Designing a minibinder against a SnoaL-like domain protein

The target, a SnoaL-like domain-containing protein from Bacteroidota: MNINSKTRTVVIVILMLVSFTNQSMAQGAKMQVKTANDNRQVVDSFFSAMEEQKFEVIKEIFAENAVQLLPYAPEGFPNRLEGSEAIYKQFSGLNAYFGQMKFTREIFATEVPNFFFVKFKGDMEVKSGGNYKNDYLATFKLKNGKIIEYAEYFNPIVMAKTFGIKLN

The starting binder, 63 residues long: MSLRIRVYGREIQLDEAQGGRMFLEMLAEMLEDMLEKDEDEASPSVIRNIRKSLREVERRLAE

Predicted complex (target, then binder):
């Protein structure tokens, strides 16, 4: 499916003077497809930004009041971060511990153009030696083209083993 | 319709229109993989929580 040219969008806007019932429904469906594709690109850009260490992009693509959820975080670790500034600081701070990071991902659209889930694998060089490799499931909610909620479900057994943490 | 389940002692709530059933299918796969590949690396209580969570996901998917 080919999507998204400013030129195509402008042309569509110019000529709508027909019946509200069919034209409104067709126009709504087309806008939902364009919105879903734009939002998918925002989701993919999060992973690219992390891989390229362009953490300033985090502040651009996350809403100011966005929330990150970490439902599998062990006791004693934060399971919720509020605001794009806190989220940015978390991700930019990863450079202190990790070198190159790679995120192989599958992004799944839903029937709602502003909600996605992602199945991905991370492979991160640990600066003190070795690699941290994990499997993830994530959800992304967007509003007005920005991420308002990012929930990250990592495998806590693998994380605990890698960093010597006991899970209770 | 809201999908509400408990995984690893935490509640997950998703709207079915937001792909909630597909997410639950992938979550079940992830939980199954943990039990298959990582069982020996976790305490019995962690494993019990994962099994309980998998049963809850499977029950919800059967509805």
């Amino acid at each position: 499916m080919n999507i998204n040219s400013k030129t195509r969008t402008v042309v569509i806007v110019i000529l709508m003077l027909v019946s509200f019932t069919n034209q409104s429904m067709a126009q709504g469906a087309k806008m939902q497809v364009k919105t879903a594709n734009d939002n998918r690109q925002v989701v993919d850009s999060f992973f690219s930004a992390m891989e390229e260490q362009k953490f300033e992009v985090i502040k651009e693509i996350f809403a100011e009041n966005a929330v990150q959820l970490l439902p599998y975080a062990p006791e004693g670790f934060p399971n919720r971060l509020e605001g794009s500034e806190a989220i940015y600081k978390q991700f930019s701070g990863l450079n202190a511990y990790f070198g190159q990071m790679k995120f192989t991902r599958e992004i799944f659209a839903t029937e709602v153009p502003n909600f996605f889930f992602v199945k991905f694998k991370g492979d991160m060089e640990v600066k003190s030696g070795g690699n941290y490799k994990n499997d993830y499931l994530a959800t992304f909610k967007l509003k007005n083209g920005k991420i308002i909620e990012y929930a990250e479900y990592f495998n806590p057994i693998v994380m605990a083993k890698t960093f010597g943490i006991k899970l209770n | 319709m809201s999908l509400r389940i408990r995984v690893y002692g935490r509640e997950i709530q998703l709207d079915e229109a937001q792909g909630g059933r597909m997410f639950l299918e992938m979550l079940a796969e992830m939980l199954e993989d943990m039990l298959e590949k990582d069982e020996d690396e976790a305490s019995p209580s962690v494993i019990r929580n994962i099994r309980k969570s998998l049963r809850e996901v499977e029950r919800r998917l059967a509805e």

The site centres on target strands bearing Phe108, Phe115, Phe117, Leu137, Thr139 and Tyr153. Around them lie a loop with Pro71 and Tyr72 and a helix with Ile157 and Lys161. The binder rests its first helix across this surface, while its two strands meet the Tyr72 loop and its second helix reaches the target's Leu167. Throughout, residues numbered up to 63 are the binder's, and higher numbers are the target's.

All structures and binding outcomes here are computer predictions, not measurements. Each trial alters the best design so far, called the parent.

1. What does Q18E+E41D+V46P do? In the parent, Gln18 rests on the target's Phe115, Glu41 forms a salt bridge with Lys161, and Val46 touches Leu167. Result: The variant is expected to be a weaker binder and is dropped. It cannot be placed reliably on the target. Proline may disturb the second helix, and the shorter aspartate may reach Lys161 less easily.

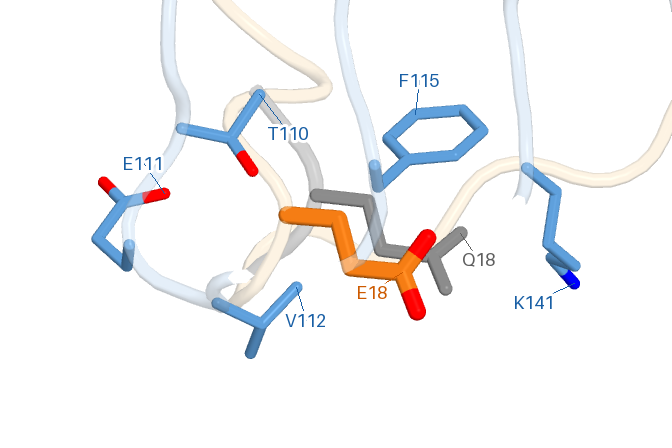
Q18E near the target's Glu111, Val112 and Phe115, with the old side chain gray, the new one orange and target residues blue. These views use one predicted model apiece and draw its polar contacts as dashes; the text counts only contacts that most of the models share.

2. How does R10Y+M30P+M34G fare? Arg10 hydrogen-bonds to the target backbone at Pro71 and Ala73. Met30 lies against Tyr72 and the stretch from Tyr153 to Asn155, and Met34 against Asn155 and Pro156. Result: A much weaker binder is expected, so the parent stays. No dependable binding arrangement emerges. Proline and glycine both tend to destabilize helices, and here they probably undermine the main binding helix.

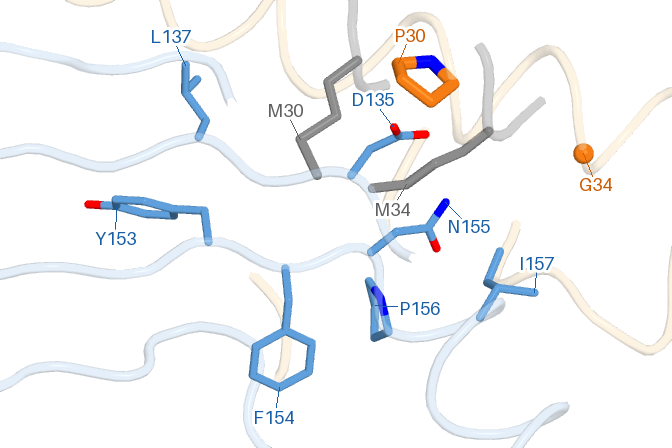
M30P+M34G laid onto the parent's pose, beside the target's Tyr153, Phe154, Asn155 and Pro156.

3. What comes of L14N+A42V? Leu14, on the second strand, has no lasting target contact, and Ala42, in a loop, touches Ile157. Result: The variant is expected to bind about as well as the parent, which is kept. Val42 still meets Ile157, and Asn14 finds no partner. The binder shifts, with Arg10 gaining a salt bridge to Glu149 while losing Ala73 and Asn79, so gains and losses may cancel.

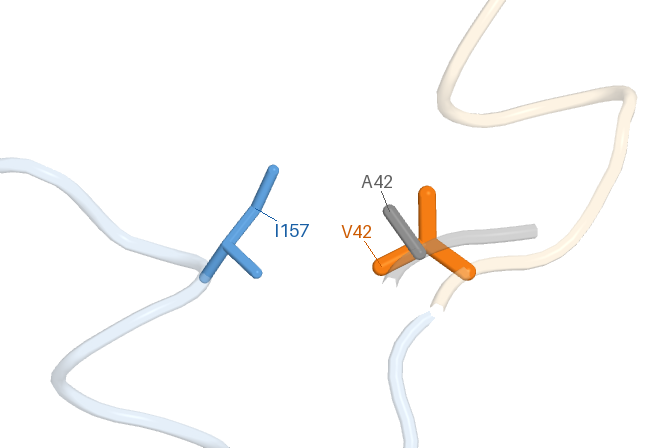
A42V beside the target's Ile157.

4. What happens with R10F+D15P? Besides its backbone hydrogen bonds, Arg10 leans on Pro71 and Asn79. Asp15, in the loop before the first helix, makes no steady contact. Result: This design is expected to be a stronger binder and becomes the parent. Phe10 covers Leu69, Pro71 and Asn79, and Pro15 settles on Val112 and Phe115. Nearby, Leu14 reaches Phe115 and the Gly19 backbone bonds to Glu111, although Glu29 loses its salt bridge to Lys119. New nonpolar packing plausibly outweighs the lost polar bonds, but the credit cannot be divided between the changes.

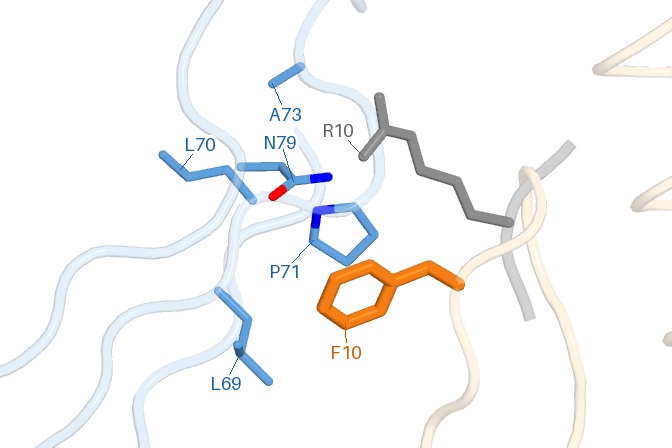
R10F among the target's Leu69, Pro71, Ala73 and Asn79.

5. Where does V7I+M22Q lead? Val7, on the first strand, touches Tyr72, and Met22, on the first helix, touches Phe108 and Phe117. Result: The pair is expected to give a stronger binder, and both changes carry forward. Ile7 stays on Tyr72, Gln22 keeps Phe117, and Pro15 adds Thr110. The larger isoleucine may fit more snugly, but the contacts do not clearly explain the gain.

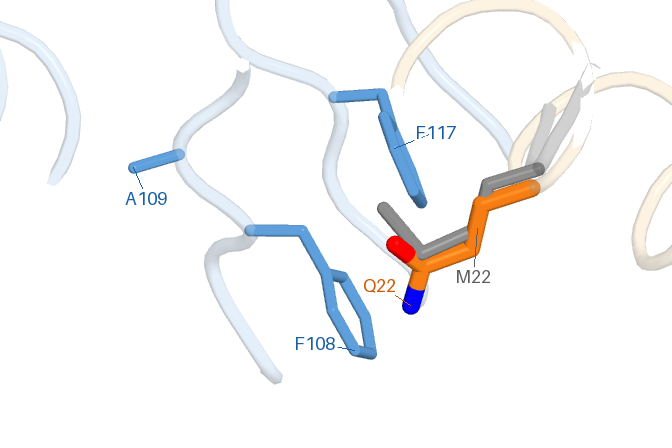
M22Q next to the target's Phe108 and Phe117.

6. What is the effect of F23Y+E41Q? Phe23 sits among Phe117, Leu137, Thr139 and Tyr153 on the target's strands, while Glu41 lies against Lys161. Result: The variant is expected to be a far weaker binder and is discarded. Tyr23 loses Tyr153, and Gln41 hydrogen-bonds to Lys161. Burying a hydroxyl in this largely nonpolar patch may be costly, as may removing the negative charge beside the lysine.

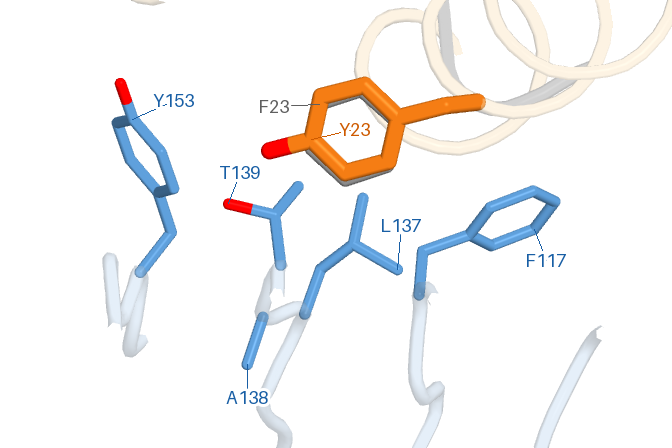
F23Y amid the target's Phe117, Leu137, Thr139 and Tyr153.

7. How about E29D+V46F? Glu29 has no steady partner in this parent, and Val46 touches Leu167. Result: A weaker binder is expected, and the parent stands. Phe46 spreads over Pro156, Ile157, Leu167 and Asn168, but hydrogen bonds from Ala17 to Glu111 and from Ser43 to Asn168 disappear. The bulky ring may disturb the fit elsewhere. Asp29, still without a partner, may also suit the helix less than glutamate does.

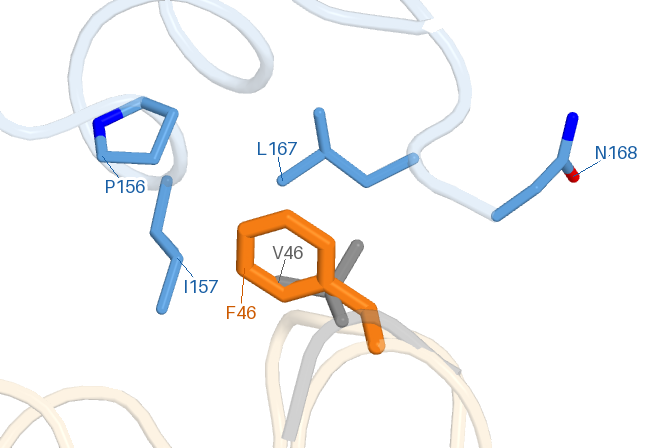
V46F with the target's Pro156, Ile157, Leu167 and Asn168.

8. What follows from I7N+I12L+M30A? Ile7 rests on Tyr72, Ile12 grazes Tyr153, and Met30 meets Leu137, Tyr153 and Phe154. Result: This variant is expected to be a weaker binder and is set aside. Asn7 keeps Tyr72 and Leu12 engages Ala151 and Tyr153, but Ala30 only brushes Leu137. A gap under the middle of the helix is a likely cost, though the polar residue at position 7 could contribute.

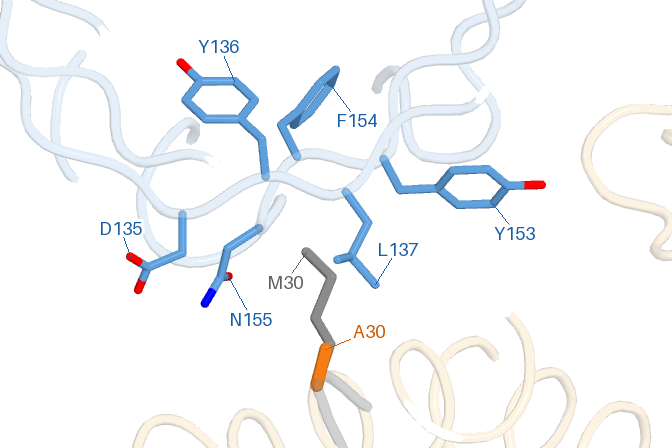
M30A by the target's Leu137, Tyr153 and Phe154.

9. How does P15I+F23Y compare? Pro15 touches Thr110, Val112 and Phe115, and Phe23 occupies the central patch around Phe117 and Leu137. Result: The design is expected to be a much weaker binder, so neither change is kept. Tyr23 retains the old partners, but Ile15 loses Thr110, Leu14 leaves Phe115, and Ala17 leaves Glu111. The loop appears to loosen without proline. Tyr23 is also suspect, since it recurs from trial 6, though neither trial tests it alone.

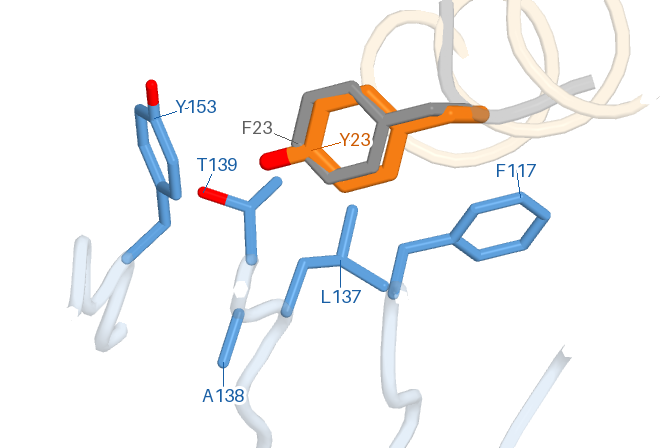
F23Y facing the target's Phe117, Leu137, Thr139 and Tyr153.

10. What does M26I+L27Q+M30Q bring? All three helix residues touch Leu137. Met26 also meets Phe108, Phe117 and Lys119, Leu27 meets Tyr72, and Met30 meets Tyr153 and Phe154. Result: A stronger binder is expected, and it becomes the parent. Ile26 keeps both phenylalanines and Leu137. Both glutamines hydrogen-bond to Tyr72 while still touching Leu137, and Gln30 also bonds to the Tyr153 backbone. Glutamine probably suits this spot because its carbon chain packs while its amide finds polar partners, though Ile26 may share the credit.

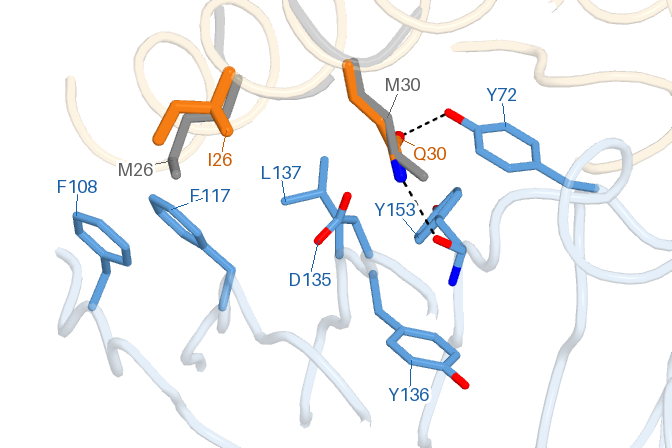
M26I+M30Q near the target's Tyr72, Phe108, Phe117, Leu137 and Tyr153.

11. What happens with P15L+A42M? Both positions are in loops, with Pro15 on Thr110, Val112 and Phe115, and Ala42 on Ile157. Result: The variant is expected to be a far weaker binder and is dropped. Met42 keeps Ile157, but the binder moves, Leu15 has no stable contact, and Phe10 comes away from Leu69, Pro71 and Asn79. Proline's rigid ring may shape the loop in a way that a merely hydrophobic residue cannot.

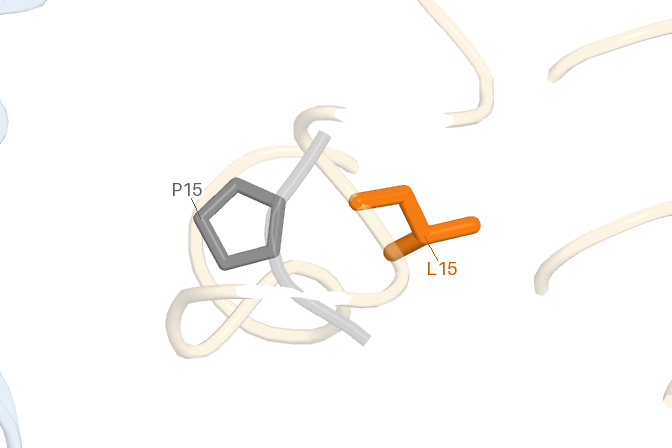
P15L, with the parent laid onto the variant's pose.

12. How does M34R+E41R turn out? Met34 lies against Tyr72, Asn155 and Pro156, and Glu41 forms its salt bridge with Lys161. Result: A much weaker binder is expected, leaving the parent in place. The variant has no trustworthy placement from which to read contacts. Arg41 would replace attraction to Lys161 with repulsion, and Arg34 would put a charge where a nonpolar chain fits, so either could be responsible.

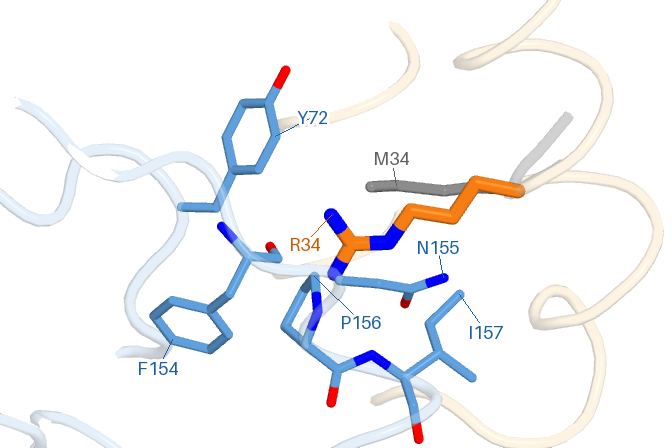
M34R laid onto the parent's pose, near the target's Tyr72, Asn155 and Pro156.

13. What about P15Q+L31F? Pro15 sits on Thr110, Val112 and Phe115, while Leu31 touches Tyr72 from the first helix. Result: This design is expected to be a far weaker binder and is not kept. Phe31 still meets Tyr72, but Gln15 finds no partner, the binder shifts, and Ala17 parts from Glu111. The resemblance to trials 9 and 11 points to the loss of proline, although the larger ring at position 31 may add strain.

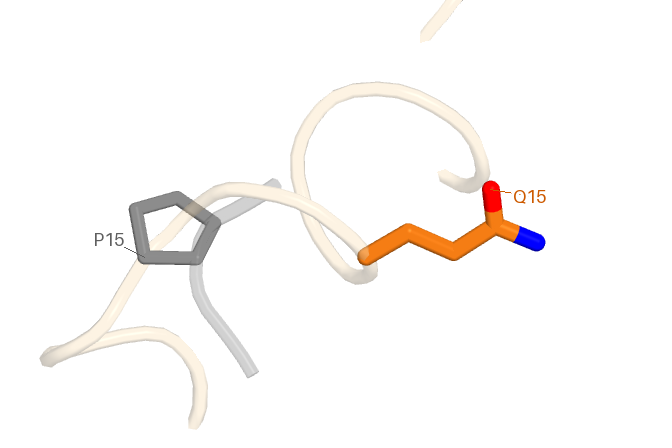
P15Q, with the parent superimposed on the variant's pose.

14. What comes of F10H+I26L? Phe10 covers Leu69, Pro71 and Asn79, and Ile26 covers Phe108, Phe117 and Leu137. Result: Expected binding is essentially unchanged, and the parent is retained. His10 gives up Leu69 but adds a hydrogen bond to Asn79, which may compensate. Leu26 has the same partners as isoleucine, suggesting that either aliphatic shape fits.

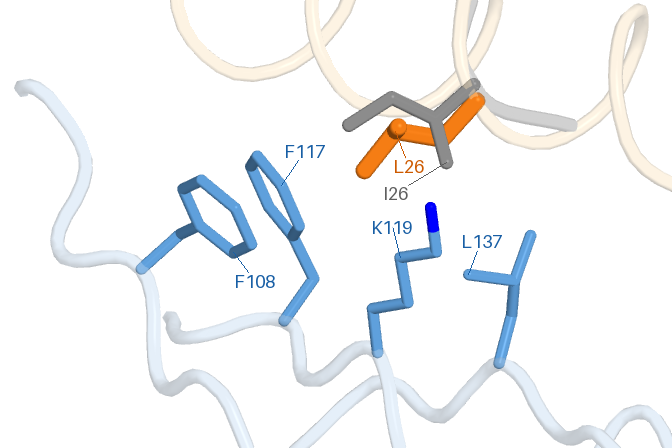
I26L against the target's Phe108, Phe117 and Leu137.

15. Where does F10R+I26S+D38H lead? Phe10 and Ile26 have the partners just described, and Asp38 hydrogen-bonds to Asn155 and touches Ile157. Result: The variant is expected to be a weaker binder and is discarded. His38 preserves the aspartate's contacts, but the binder shifts, Arg10 holds nothing steadily, and Ser26 reaches only Leu137. Lost nonpolar packing at positions 10 and 26 is the likeliest cause.

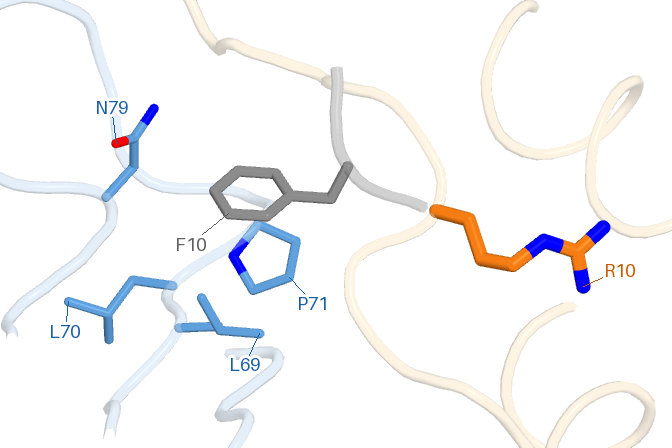
F10R near the target's Leu69, Pro71 and Asn79.

16. How does F10Y+F23I+E41M fare? Phe10 lies on Leu69, Pro71 and Asn79, Phe23 on Phe117, Leu137, Thr139 and Tyr153, and Glu41 pairs with Lys161. Result: A far weaker binder is expected, so the parent stays. Tyr10 keeps only Leu69 while adding a hydrogen bond to Arg80. Ile23 retains just Phe117, and Met41 touches Lys161 without a salt bridge. Isoleucine probably underfills the central patch, with the other changes possibly adding to the loss.

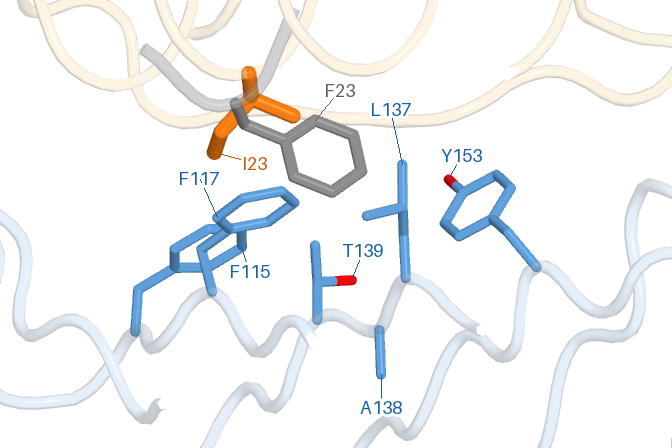
F23I among the target's Phe117, Leu137, Thr139 and Tyr153.

17. What is the effect of I12M+Q27H+Q30Y? Ile12 skims Leu69, Pro71 and Tyr153. Both glutamines bond to Tyr72 and touch Leu137, and Gln30 also bonds to the Tyr153 backbone. Result: The design is expected to be a weaker binder and is set aside. Met12 meets Leu69, His27 keeps the Tyr72 bond, and Tyr30 bonds to the backbone of Asp135, Tyr153 and Asn155. These plentiful contacts do not readily explain the decline, though Tyr72 does lose its hydrogen bond with position 30 and its contact with Met34.

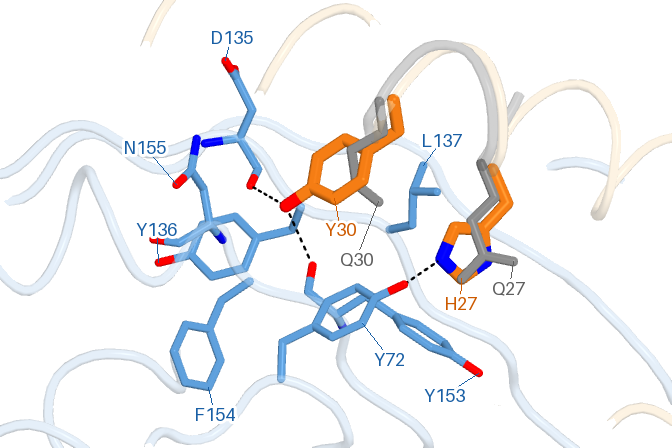
Q27H+Q30Y beside the target's Tyr72, Asp135, Leu137, Tyr153 and Asn155.

18. What does F10L+D38F do? Phe10 spans Leu69, Pro71 and Asn79, while Asp38 bonds to Asn155 and rests on Ile157. Result: A weaker binder is expected, and neither change carries forward. Leu10 misses Leu69. Phe38 lies on Ile157 and Val158 but cannot make the side-chain hydrogen bond, and Glu41 no longer packs against Lys161. The added hydrophobic surface apparently does not repay these losses.

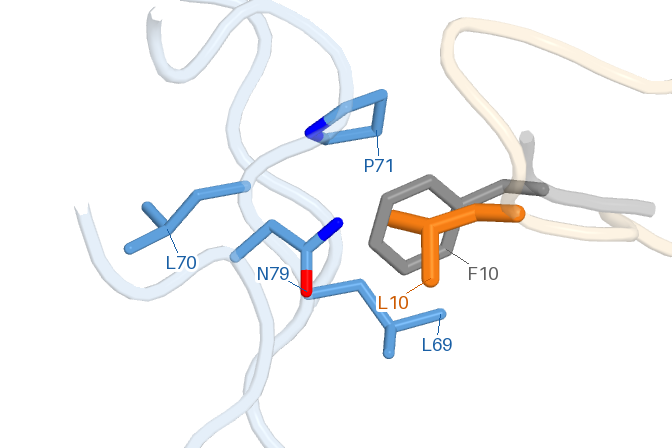
F10L by the target's Leu69, Pro71 and Asn79.

19. How does Q22H+D38R compare? Gln22 lies across Phe108 and Phe117 in this parent, and Asp38 engages Asn155 and Ile157. Result: The variant is expected to be a much weaker binder and is dropped. Its position on the target is too uncertain to show why. A long, positive arginine may fit poorly near the helix bearing Lys161, but His22 cannot be excluded as a cause.

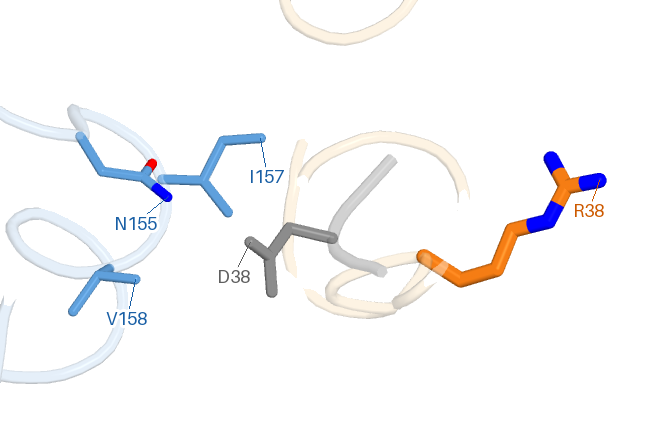
D38R near the target's Asn155, Ile157 and Val158.

The best design is the one from trial 10, which carries V7I+R10F+D15P+M22Q+M26I+L27Q+M30Q. It is expected to be a far stronger binder than the starting design, and its interface is predicted with confidence.

Its sequence: MSLRIRIYGFEIQLPEAQGGRQFLEIQAEQLEDMLEKDEDEASPSVIRNIRKSLREVERRLAE

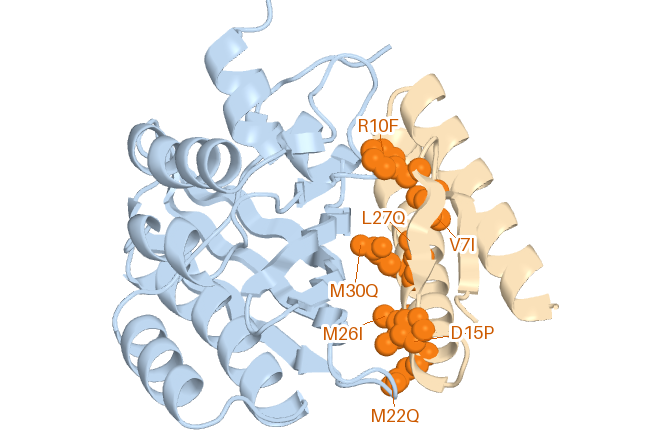
The whole final complex, with the target pale blue, the binder pale orange and the side chains that differ from the start as orange spheres.

What does this target want from a binder? Because every trial combines changes, the preferences at single positions are inferences. At the centre, the predictions favor nonpolar cover for the target's strands: phenylalanine at binder position 23, and isoleucine or leucine at 26. Beside these, they favor glutamines at 27 and 30, which pack on Leu137 while hydrogen-bonding to Tyr72. The binder's Ile7, Leu31 and Met34 surround that same tyrosine.

Toward the edges, the predictions favor proline at 15, against Val112 and Phe115, with the nearby binder backbone bonding to Glu111. Position 10 does best with a ring over Pro71, either phenylalanine or apparently histidine. At the far end of the first helix, the favored residues are Asp38, bonding to Asn155, and Glu41, pairing with Lys161.

The predictions argue against replacing Pro15 or Phe23, placing proline or glycine at helical contact positions, shrinking 26 or 30 to a very small residue, and putting arginine at 34, 38 or 41. Nor do they reward bulk for its own sake: large rings at 30 and 46 touch more of the target, yet the designs carrying them are expected to be weaker binders.